The target was a carrier domain-containing protein from Verrucomicrobiae.

Target sequence: METQTLIERFLVEEILVGTREALGATEPLVGPGGLLDSLGLLRLIQFLEETFQIRVGDGDVGEEHFGTLERLARFVDSKRAEGERS

Starting nanobody, numbered sequentially rather than by an antibody scheme: QVQLVESGGGLVQPGGSLRLSCAASGFFIMIYRASWVRQAPGEGFEWVSSINILGSTEDGDSAKGRFTTSRDDAKNTLYLQMSNLQPEDTGVYYCATSRPNDDGDTYSSWGQGTQVTVSS

The two are predicted to dock like this:
Amino acid sequence: METQTLIERFLVEEILVGTREALGATEPLVGPGGLLDSLGLLRLIQFLEETFQIRVGDGDVGEEHFGTLERLARFVDSKRAEGERS
Amino acid sequence: QVQLVESGGGLVQPGGSLRLSCAASGFFIMIYRASWVRQAPGEGFEWVSSINILGSTEDGDSAKGRFTTSRDDAKNTLYLQMSNLQPEDTGVYYCATSRPNDDGDTYSSWGQGTQVTVSS
């Protein structure tokens, strides 16, 4: 399934345009050595909310969820499951 | 969980300098408007300065020309460089964050504060 693939495609095609063609699942996205600046991270959050129909709250945006592509995909899937139970 | 921890306060003579730090954990400070706010003994809170997500700063009257706010996104830390400190700068200094679109009156997170004392 394709949460991680959709996120990777967005990052490569919209945020990191011209700098790379793929991302490792455990590459840092934010923090030391991270690929995203402030605007990139905010655009990513907007993409996630619109694409996956989830809400990303103030306490969600940290290393645990947004530190790597793999963690982010798991966070998104968890939020999608919460939305289905509401 | 979301946490802000200030440090770097202390006792300094008039005219002296201090650098305050505010370490954020549980969230990335770079996507929030980040502010320094202070409280003198027996008084209300006074806004000192803010930095927005683009790195632009806005300073209150008390900070202009003497204090510089900066942010190190790799360390997830906000800084306040204070110079030419005077006794009226004495107080507890807090960092606080607000959403990028909230222009002022509401802070969603606060630190515990760090004491700055300016006396001879």
């Amino acid at each position: 399934m394709e949460t991680q693939t959709l996120i990777e495609r967005f990052l490569v095609e919209e945020i990191l345009v011209g700098t790379r063609e793929a991302l490792g699942a455990t590459e840092p996205l934010v923090g030391p050595g991270g690929l995203l600046d402030s605007l990139g991270l905010l655009r990513l959050i907007q993409f996630l909310e619109e694409t996956f129909q989830i809400r990303v709250g103030d306490g969600d945006v940290g290393e645990e969820h947004f530190g790597t592509l793999e963690r982010l995909a798991r966070f998104v899937d968890s939020k999608r499951a919460e939305g289905e139970r509401s | 969980q979301v946490q802000l921890v200030e440090s770097g306060g202390g006792l300094v003579q008039p005219g002296g300098s201090l650098r305050l730090s505010c370490a954020a954990s549980g969230f990335f400070i770079m996507i929030y408007r980040a502010s320094w706010v202070r409280q003198a003994p027996g008084e209300g809170f006074e806004w000192v300065s803010s930095i927005n997500i683009l790195g632009s700063t806005e300073d209150g009257d008390s900070a202009k020309g003497r204090f510089t706010t900066s942010r190190d996104d790799a360390k997830n830390t906000l800084y306040l460089q204070m110079s030419n400190l005077q006794p009226e700068d004495t107080g507890v200094y807090y960092c606080a964050t607000s959403r990028p679109n909230d222009d002022g009156d509401t802070y969603s997170s606060w630190g515990q504060g760090t004491q700055v004392t300016v006396s001879s």

All structures and effects described here were computed, and none was confirmed by experiment.

## Design 1

Tyr32Asp + Ile53Leu was predicted to bind worse than the starting nanobody, which served as the current lead. It replaced a CDR1 aromatic with an acid and reshaped a hydrophobic side chain in CDR2. Neither molecule could be placed reliably on the target, so no contact explained the loss.

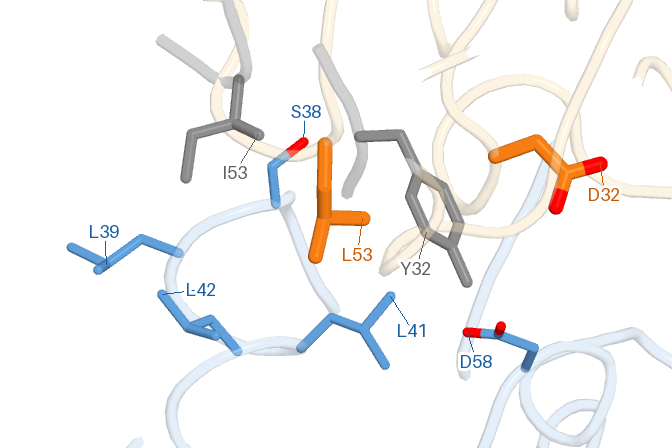
Tyr32Asp and Ile53Leu near target Ser38, Leu39, Leu42 and Asp58, with old side chains in gray, new ones in orange and target residues in blue. Throughout, dashed lines are the polar contacts of just the one model drawn; some don't hold up in repeat predictions, and the text doesn't count them.

## Design 2

The predicted effect of Phe28Leu + Glu58Tyr + Ser98Gly + Thr106Ile was negative. These substitutions spanned all three binder loops, and with the binding mode uncertain, none could be singled out.

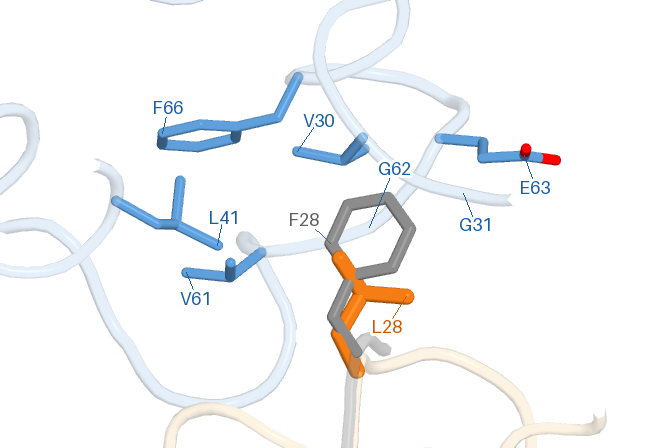
Phe28Leu with target Val30, Leu41, Val61 and Phe66.

## Design 3

Phe27Arg + Phe28His + Tyr32Phe + Ser108Asn decreased predicted affinity. Two neighboring CDR1 phenylalanines became more polar while binder position 32 lost its hydroxyl, but the model offered no dependable interface to interpret.

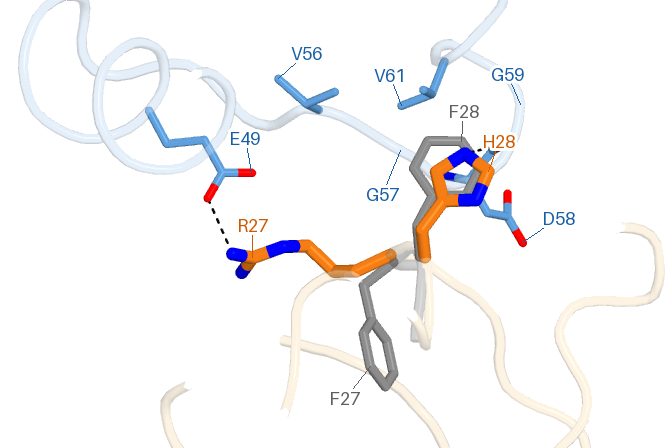
Phe27Arg and Phe28His near target Glu49, Asp58 and Val61, with the old binder superposed on the new pose.

## Design 4

Phe28Asn + Arg99Tyr was predicted to be damaging. CDR1 lost an aromatic ring, and CDR3 gained one at the cost of a positive charge. The nanobody's placement remained unresolved.

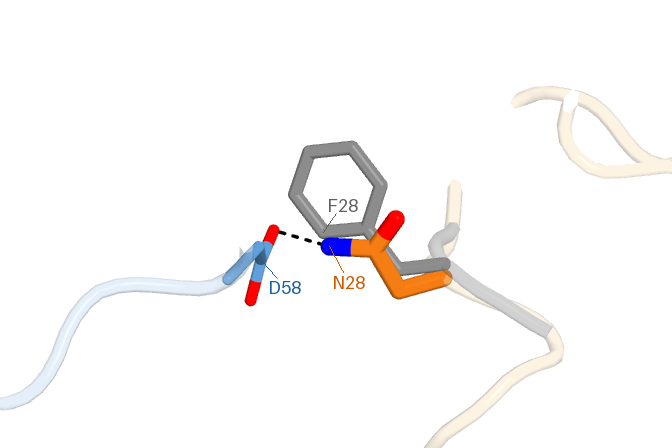
Phe28Asn near target Asp58, with the old binder overlaid on the new pose.

## Design 5

With Phe28Trp + Asn101Tyr, predicted affinity was essentially unchanged, and the starting sequence remained the current lead. Extra aromatic surface in CDR1 and CDR3 was not enough to define a binding mode.

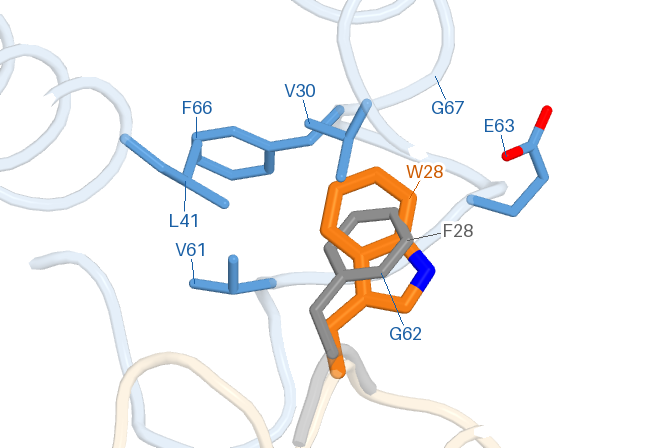
Phe28Trp with target Val30, Leu41, Val61 and Phe66.

## Design 6

Phe28Asp + Tyr32Gly was predicted to destabilize the complex. Stripping two rings from CDR1 may have left less surface to bury, although there were no trustworthy contacts to support that reading.

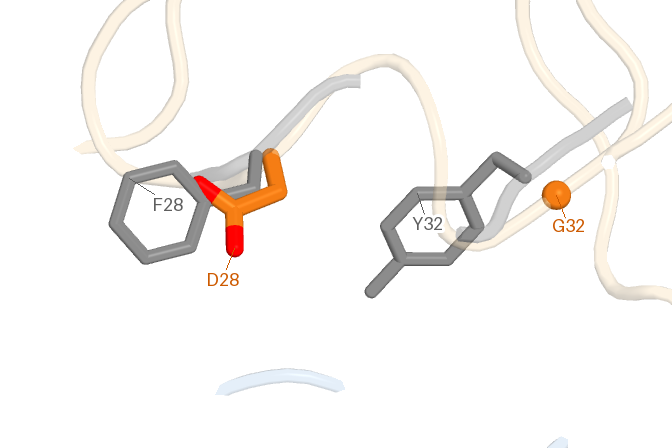
Phe28Asp and Tyr32Gly, with the old binder superposed on the new pose and no target residue near enough to draw.

## Design 7

For Gly26Arg + Ile31Thr + Ile53Thr + Ser108Tyr, the predicted effect was negative. Two binder isoleucines became smaller and more polar while two small residues became bulky. The geometry was too uncertain to separate these effects.

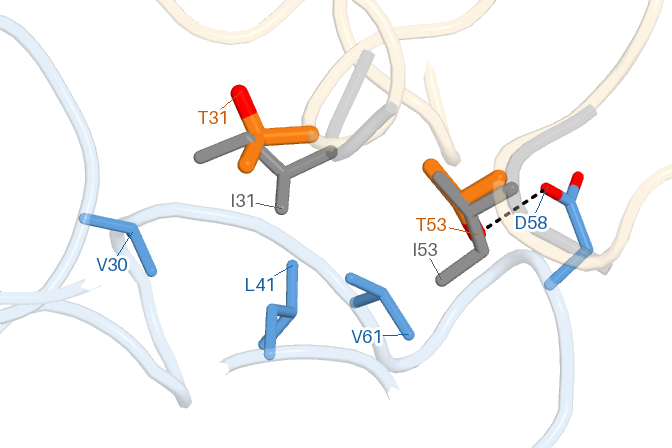
Ile31Thr and Ile53Thr with target Val30, Leu41, Asp58 and Val61, the old binder overlaid on the new pose.

## Design 8

Predicted affinity decreased with Tyr32Ile + Ile53Asn. CDR1 exchanged a ring for a branched aliphatic group and CDR2 exchanged a hydrocarbon for an amide, again without a convincing orientation on the target.

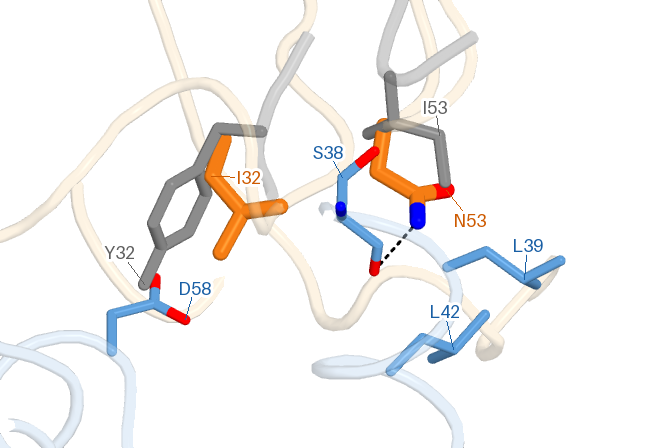
Tyr32Ile and Ile53Asn near target Ser38, Leu39, Leu42 and Asp58.

## Design 9

Phe27Leu + Tyr32Trp + Ile53Leu + Ser108Thr was predicted to bind worse than the current lead. The substitutions altered size and shape more than chemical character, and the poorly defined complex did not reveal which mattered.

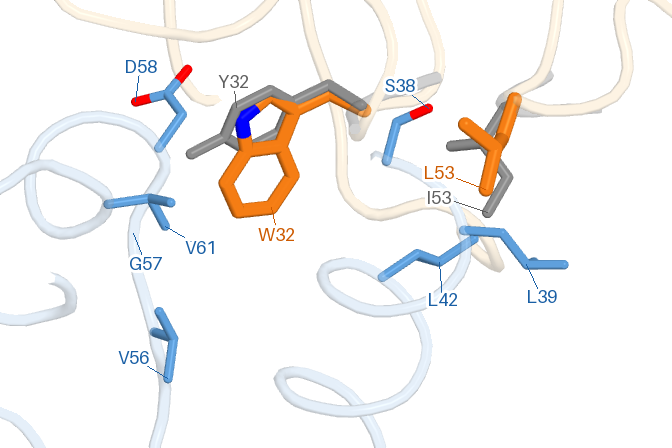
Tyr32Trp and Ile53Leu near target Ser38, Leu42 and Asp58, with the old binder superposed on the new pose.

## Design 10

Phe28Leu + Ser56Arg had a negative predicted effect. Leucine at binder position 28 had also featured in design 2, but both times it came with other changes, here a positive charge in CDR2, and without interpretable contacts.

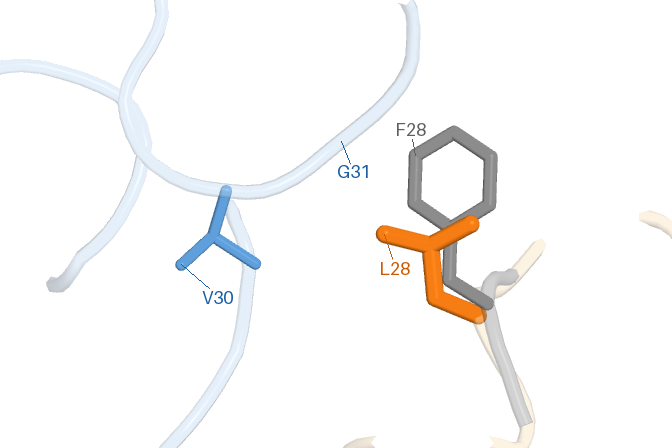
Phe28Leu near target Val30 and Gly31, with the old binder overlaid on the new pose.

## Design 11

The pair Phe27Thr + Met30Asn was predicted to be damaging. Both substitutions made CDR1 less hydrophobic, a plausible cause that the uncertain placement left unconfirmed.

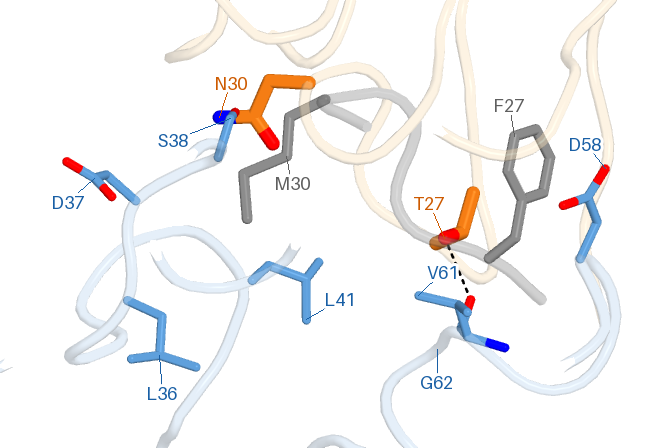
Phe27Thr and Met30Asn with target Asp37, Ser38, Leu41 and Val61.

## Design 12

Phe27Tyr + Ile31Val lowered predicted affinity. These were conservative CDR1 changes, adding a hydroxyl and removing a methylene group, and the model gave no structural explanation for their cost.

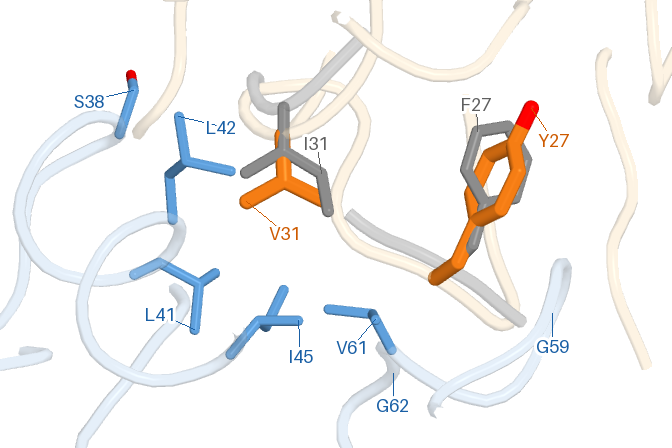
Phe27Tyr and Ile31Val near target Leu41, Leu42, Ile45 and Gly59.

## Design 13

Phe28Asn + Ser108His was predicted to destabilize the complex. As in design 4, a small amide replaced the ring at binder position 28, this time alongside an imidazole in CDR3. No reliable arrangement emerged, and the starting nanobody was still the current lead.

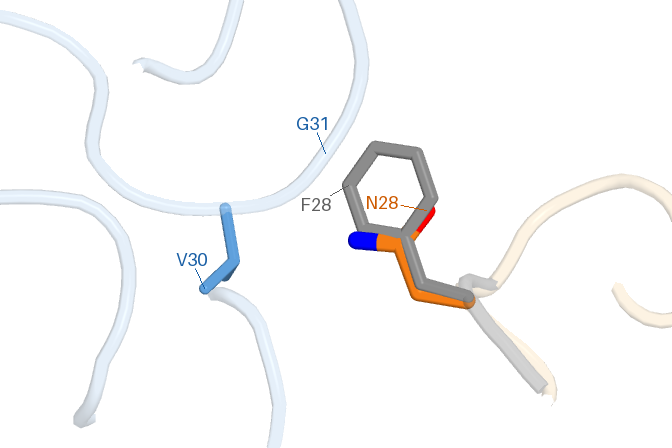
Phe28Asn near target Val30 and Gly31, with the old binder superposed on the new pose.

## Design 14

Phe28Trp + Tyr32Phe + Asn101Tyr + Ser108Arg was predicted to bind better and became the current lead. Unlike its parent, it adopted a well-defined position. Binder Trp28 lay against target Val30, Leu41, Val61, Gly62, Glu63 and Phe66, a largely hydrophobic patch suited to a broad indole, and formed a main-chain hydrogen bond with the backbone of target Val61. Binder Phe32 rested against target Asp58, which binder Arg108 only grazed, while binder Tyr101 made no persistent contact.

Design 5 had already carried Phe28Trp + Asn101Tyr without benefit, so the gain required Tyr32Phe, Ser108Arg or both. Their approach to target Asp58 may have supplied a second anchor that let the tryptophan settle.

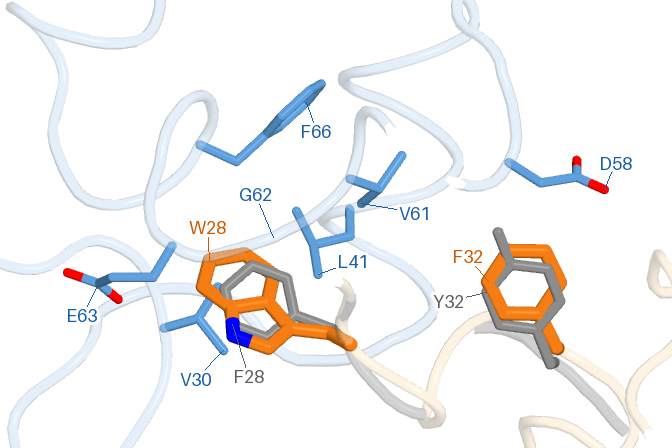
Phe28Trp and Tyr32Phe with target Val30, Leu41, Asp58, Val61 and Phe66.

## Design 15

Predicted affinity decreased sharply with Trp28Phe + Arg99Leu, and the defined binding mode was lost. In the current lead, binder Arg99 lay against target Asp58, formed a salt bridge with it and hydrogen-bonded to the backbone of target Val56. A leucine side chain could make neither polar interaction, and phenylalanine offered the hydrophobic patch less surface than tryptophan. Either change could have been responsible.

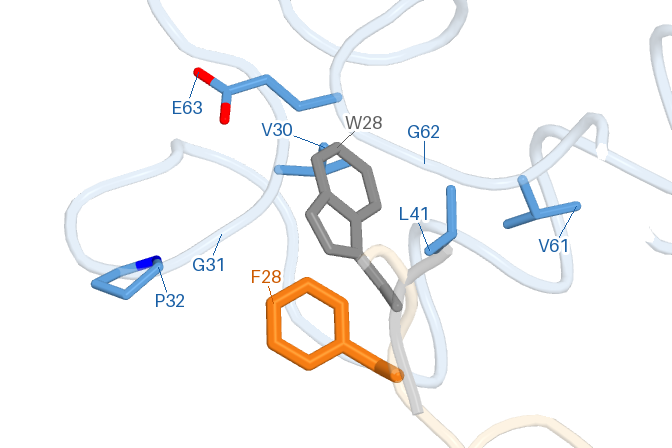
Trp28Phe with target Val30, Leu41, Val61 and Glu63.

## Design 16

Ile29Leu + Gly104Pro was predicted to be advantageous, and both substitutions were carried forward. Neither position touched the target consistently before or after, but binder Ile53 gained a contact with target Ser38. The benefit was presumably indirect: proline may have stiffened CDR3, or leucine may have adjusted how CDR1 sat.

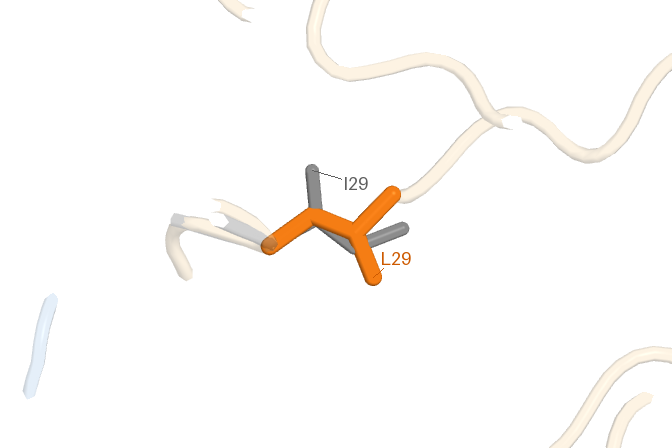
Ile29Leu, with no target residue close enough to be shown.

## Design 17

Gly26Tyr + Phe27Gln + Met30Pro + Phe32Tyr had a strongly negative predicted effect, and the nanobody could no longer be placed with confidence. In the current lead, binder Met30 nestled against target Val30, Asp37, Ser38 and Leu41, with a backbone hydrogen bond to that serine. Proline, lacking both methionine's reach and an amide hydrogen, could have disrupted this arrangement.

Binder Gly26 had skimmed target Gly59 and Gly62, while binder Phe27 and Phe32 had leaned on target Gly59 and Asp58, respectively. With all of these altered together, the proline alone could not be blamed.

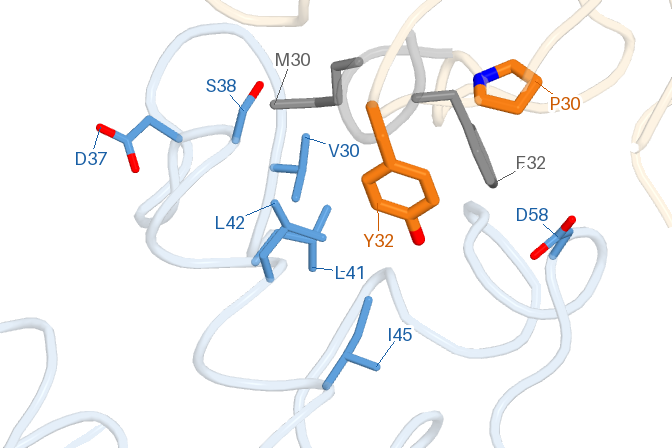
Met30Pro and Phe32Tyr near target Val30, Ser38, Leu41 and Asp58, with the variant overlaid on the earlier design's pose.

## Design 18

Ala34Leu + Ile53Val greatly increased predicted affinity and became the current lead. Binder position 34 had no lasting target contact as either residue. Binder Ile53 had packed against target Ser38 and Leu42, whereas the shorter valine only brushed target Ser38 and Leu39.

Elsewhere, binder Arg108 now formed a salt bridge with target Asp58. The local contacts did not explain so large a gain, but repacking within the nanobody or reduced bulk in CDR2 may have let the loops seat better.

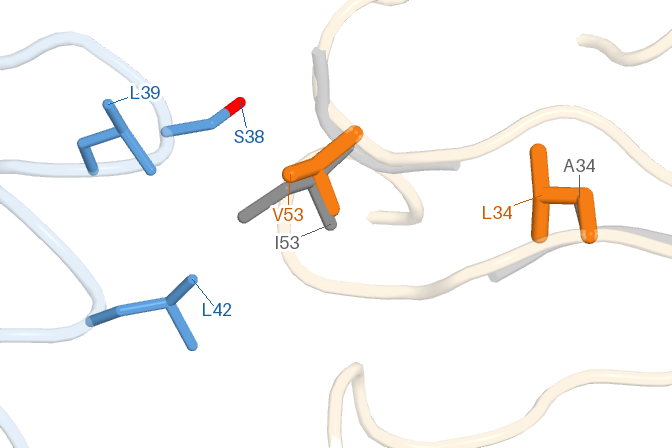
Ala34Leu and Ile53Val with target Ser38, Leu39 and Leu42.

## Design 19

Trp28His + Arg108Lys was predicted to bind far worse, leaving the orientation uncertain. The smaller, more polar histidine was probably a poor match for the patch around target Val30, Leu41 and Phe66. Lysine kept the positive charge but lacked the guanidinium group that had paired with target Asp58. The two effects could not be separated.

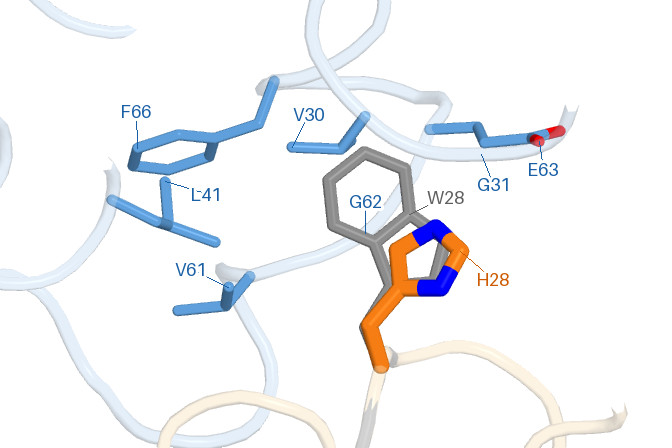
Trp28His with target Val30, Leu41, Val61 and Phe66.

## The resulting nanobody

Design 18 was the best overall, with a confidently modelled interface, and was predicted to bind far better than the start. It carried Phe28Trp + Ile29Leu + Tyr32Phe + Ala34Leu + Ile53Val + Asn101Tyr + Gly104Pro + Ser108Arg.

Final sequence: QVQLVESGGGLVQPGGSLRLSCAASGFWLMIFRLSWVRQAPGEGFEWVSSINVLGSTEDGDSAKGRFTTSRDDAKNTLYLQMSNLQPEDTGVYYCATSRPYDDPDTYRSWGQGTQVTVSS

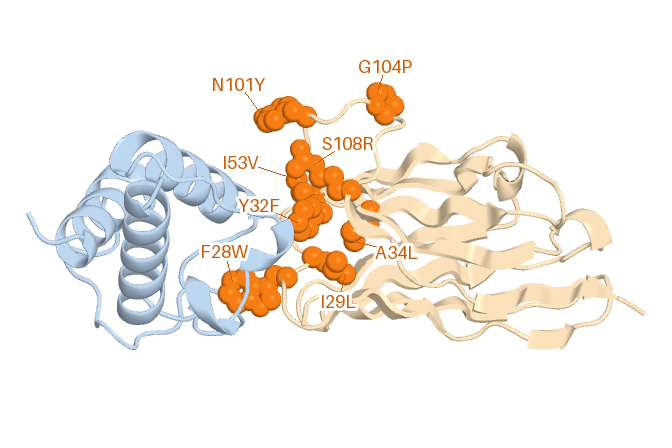
The whole final complex, with the target in pale blue, the binder in pale orange and side chains that differ from the start as orange spheres.

The predictions favored a hydrophobic CDR1 spread across the target's nonpolar surface. That meant a large aromatic, binder Trp28, against target Val30, Leu41, Val61 and Phe66, supported by binder Met30 near target Ser38 and binder Ile31 against target Leu41, Leu42, Ile45 and Val61. Around this core, binder Val2 and Phe27 covered target Gly59, while binder Leu54 and Pro100 met target Leu39 and Leu42, respectively.

The second favored anchor was target Asp58, held by salt bridges from binder Arg99 and Arg108 and flanked by binder Phe32. Binder Leu29, Leu34, Val53 and Pro104 arrived in beneficial pairs and seemed worth keeping despite little or no direct contact. Although every design combined substitutions, the predictions argued against smaller or more polar residues at binder position 28, proline at 30, and replacing either arginine.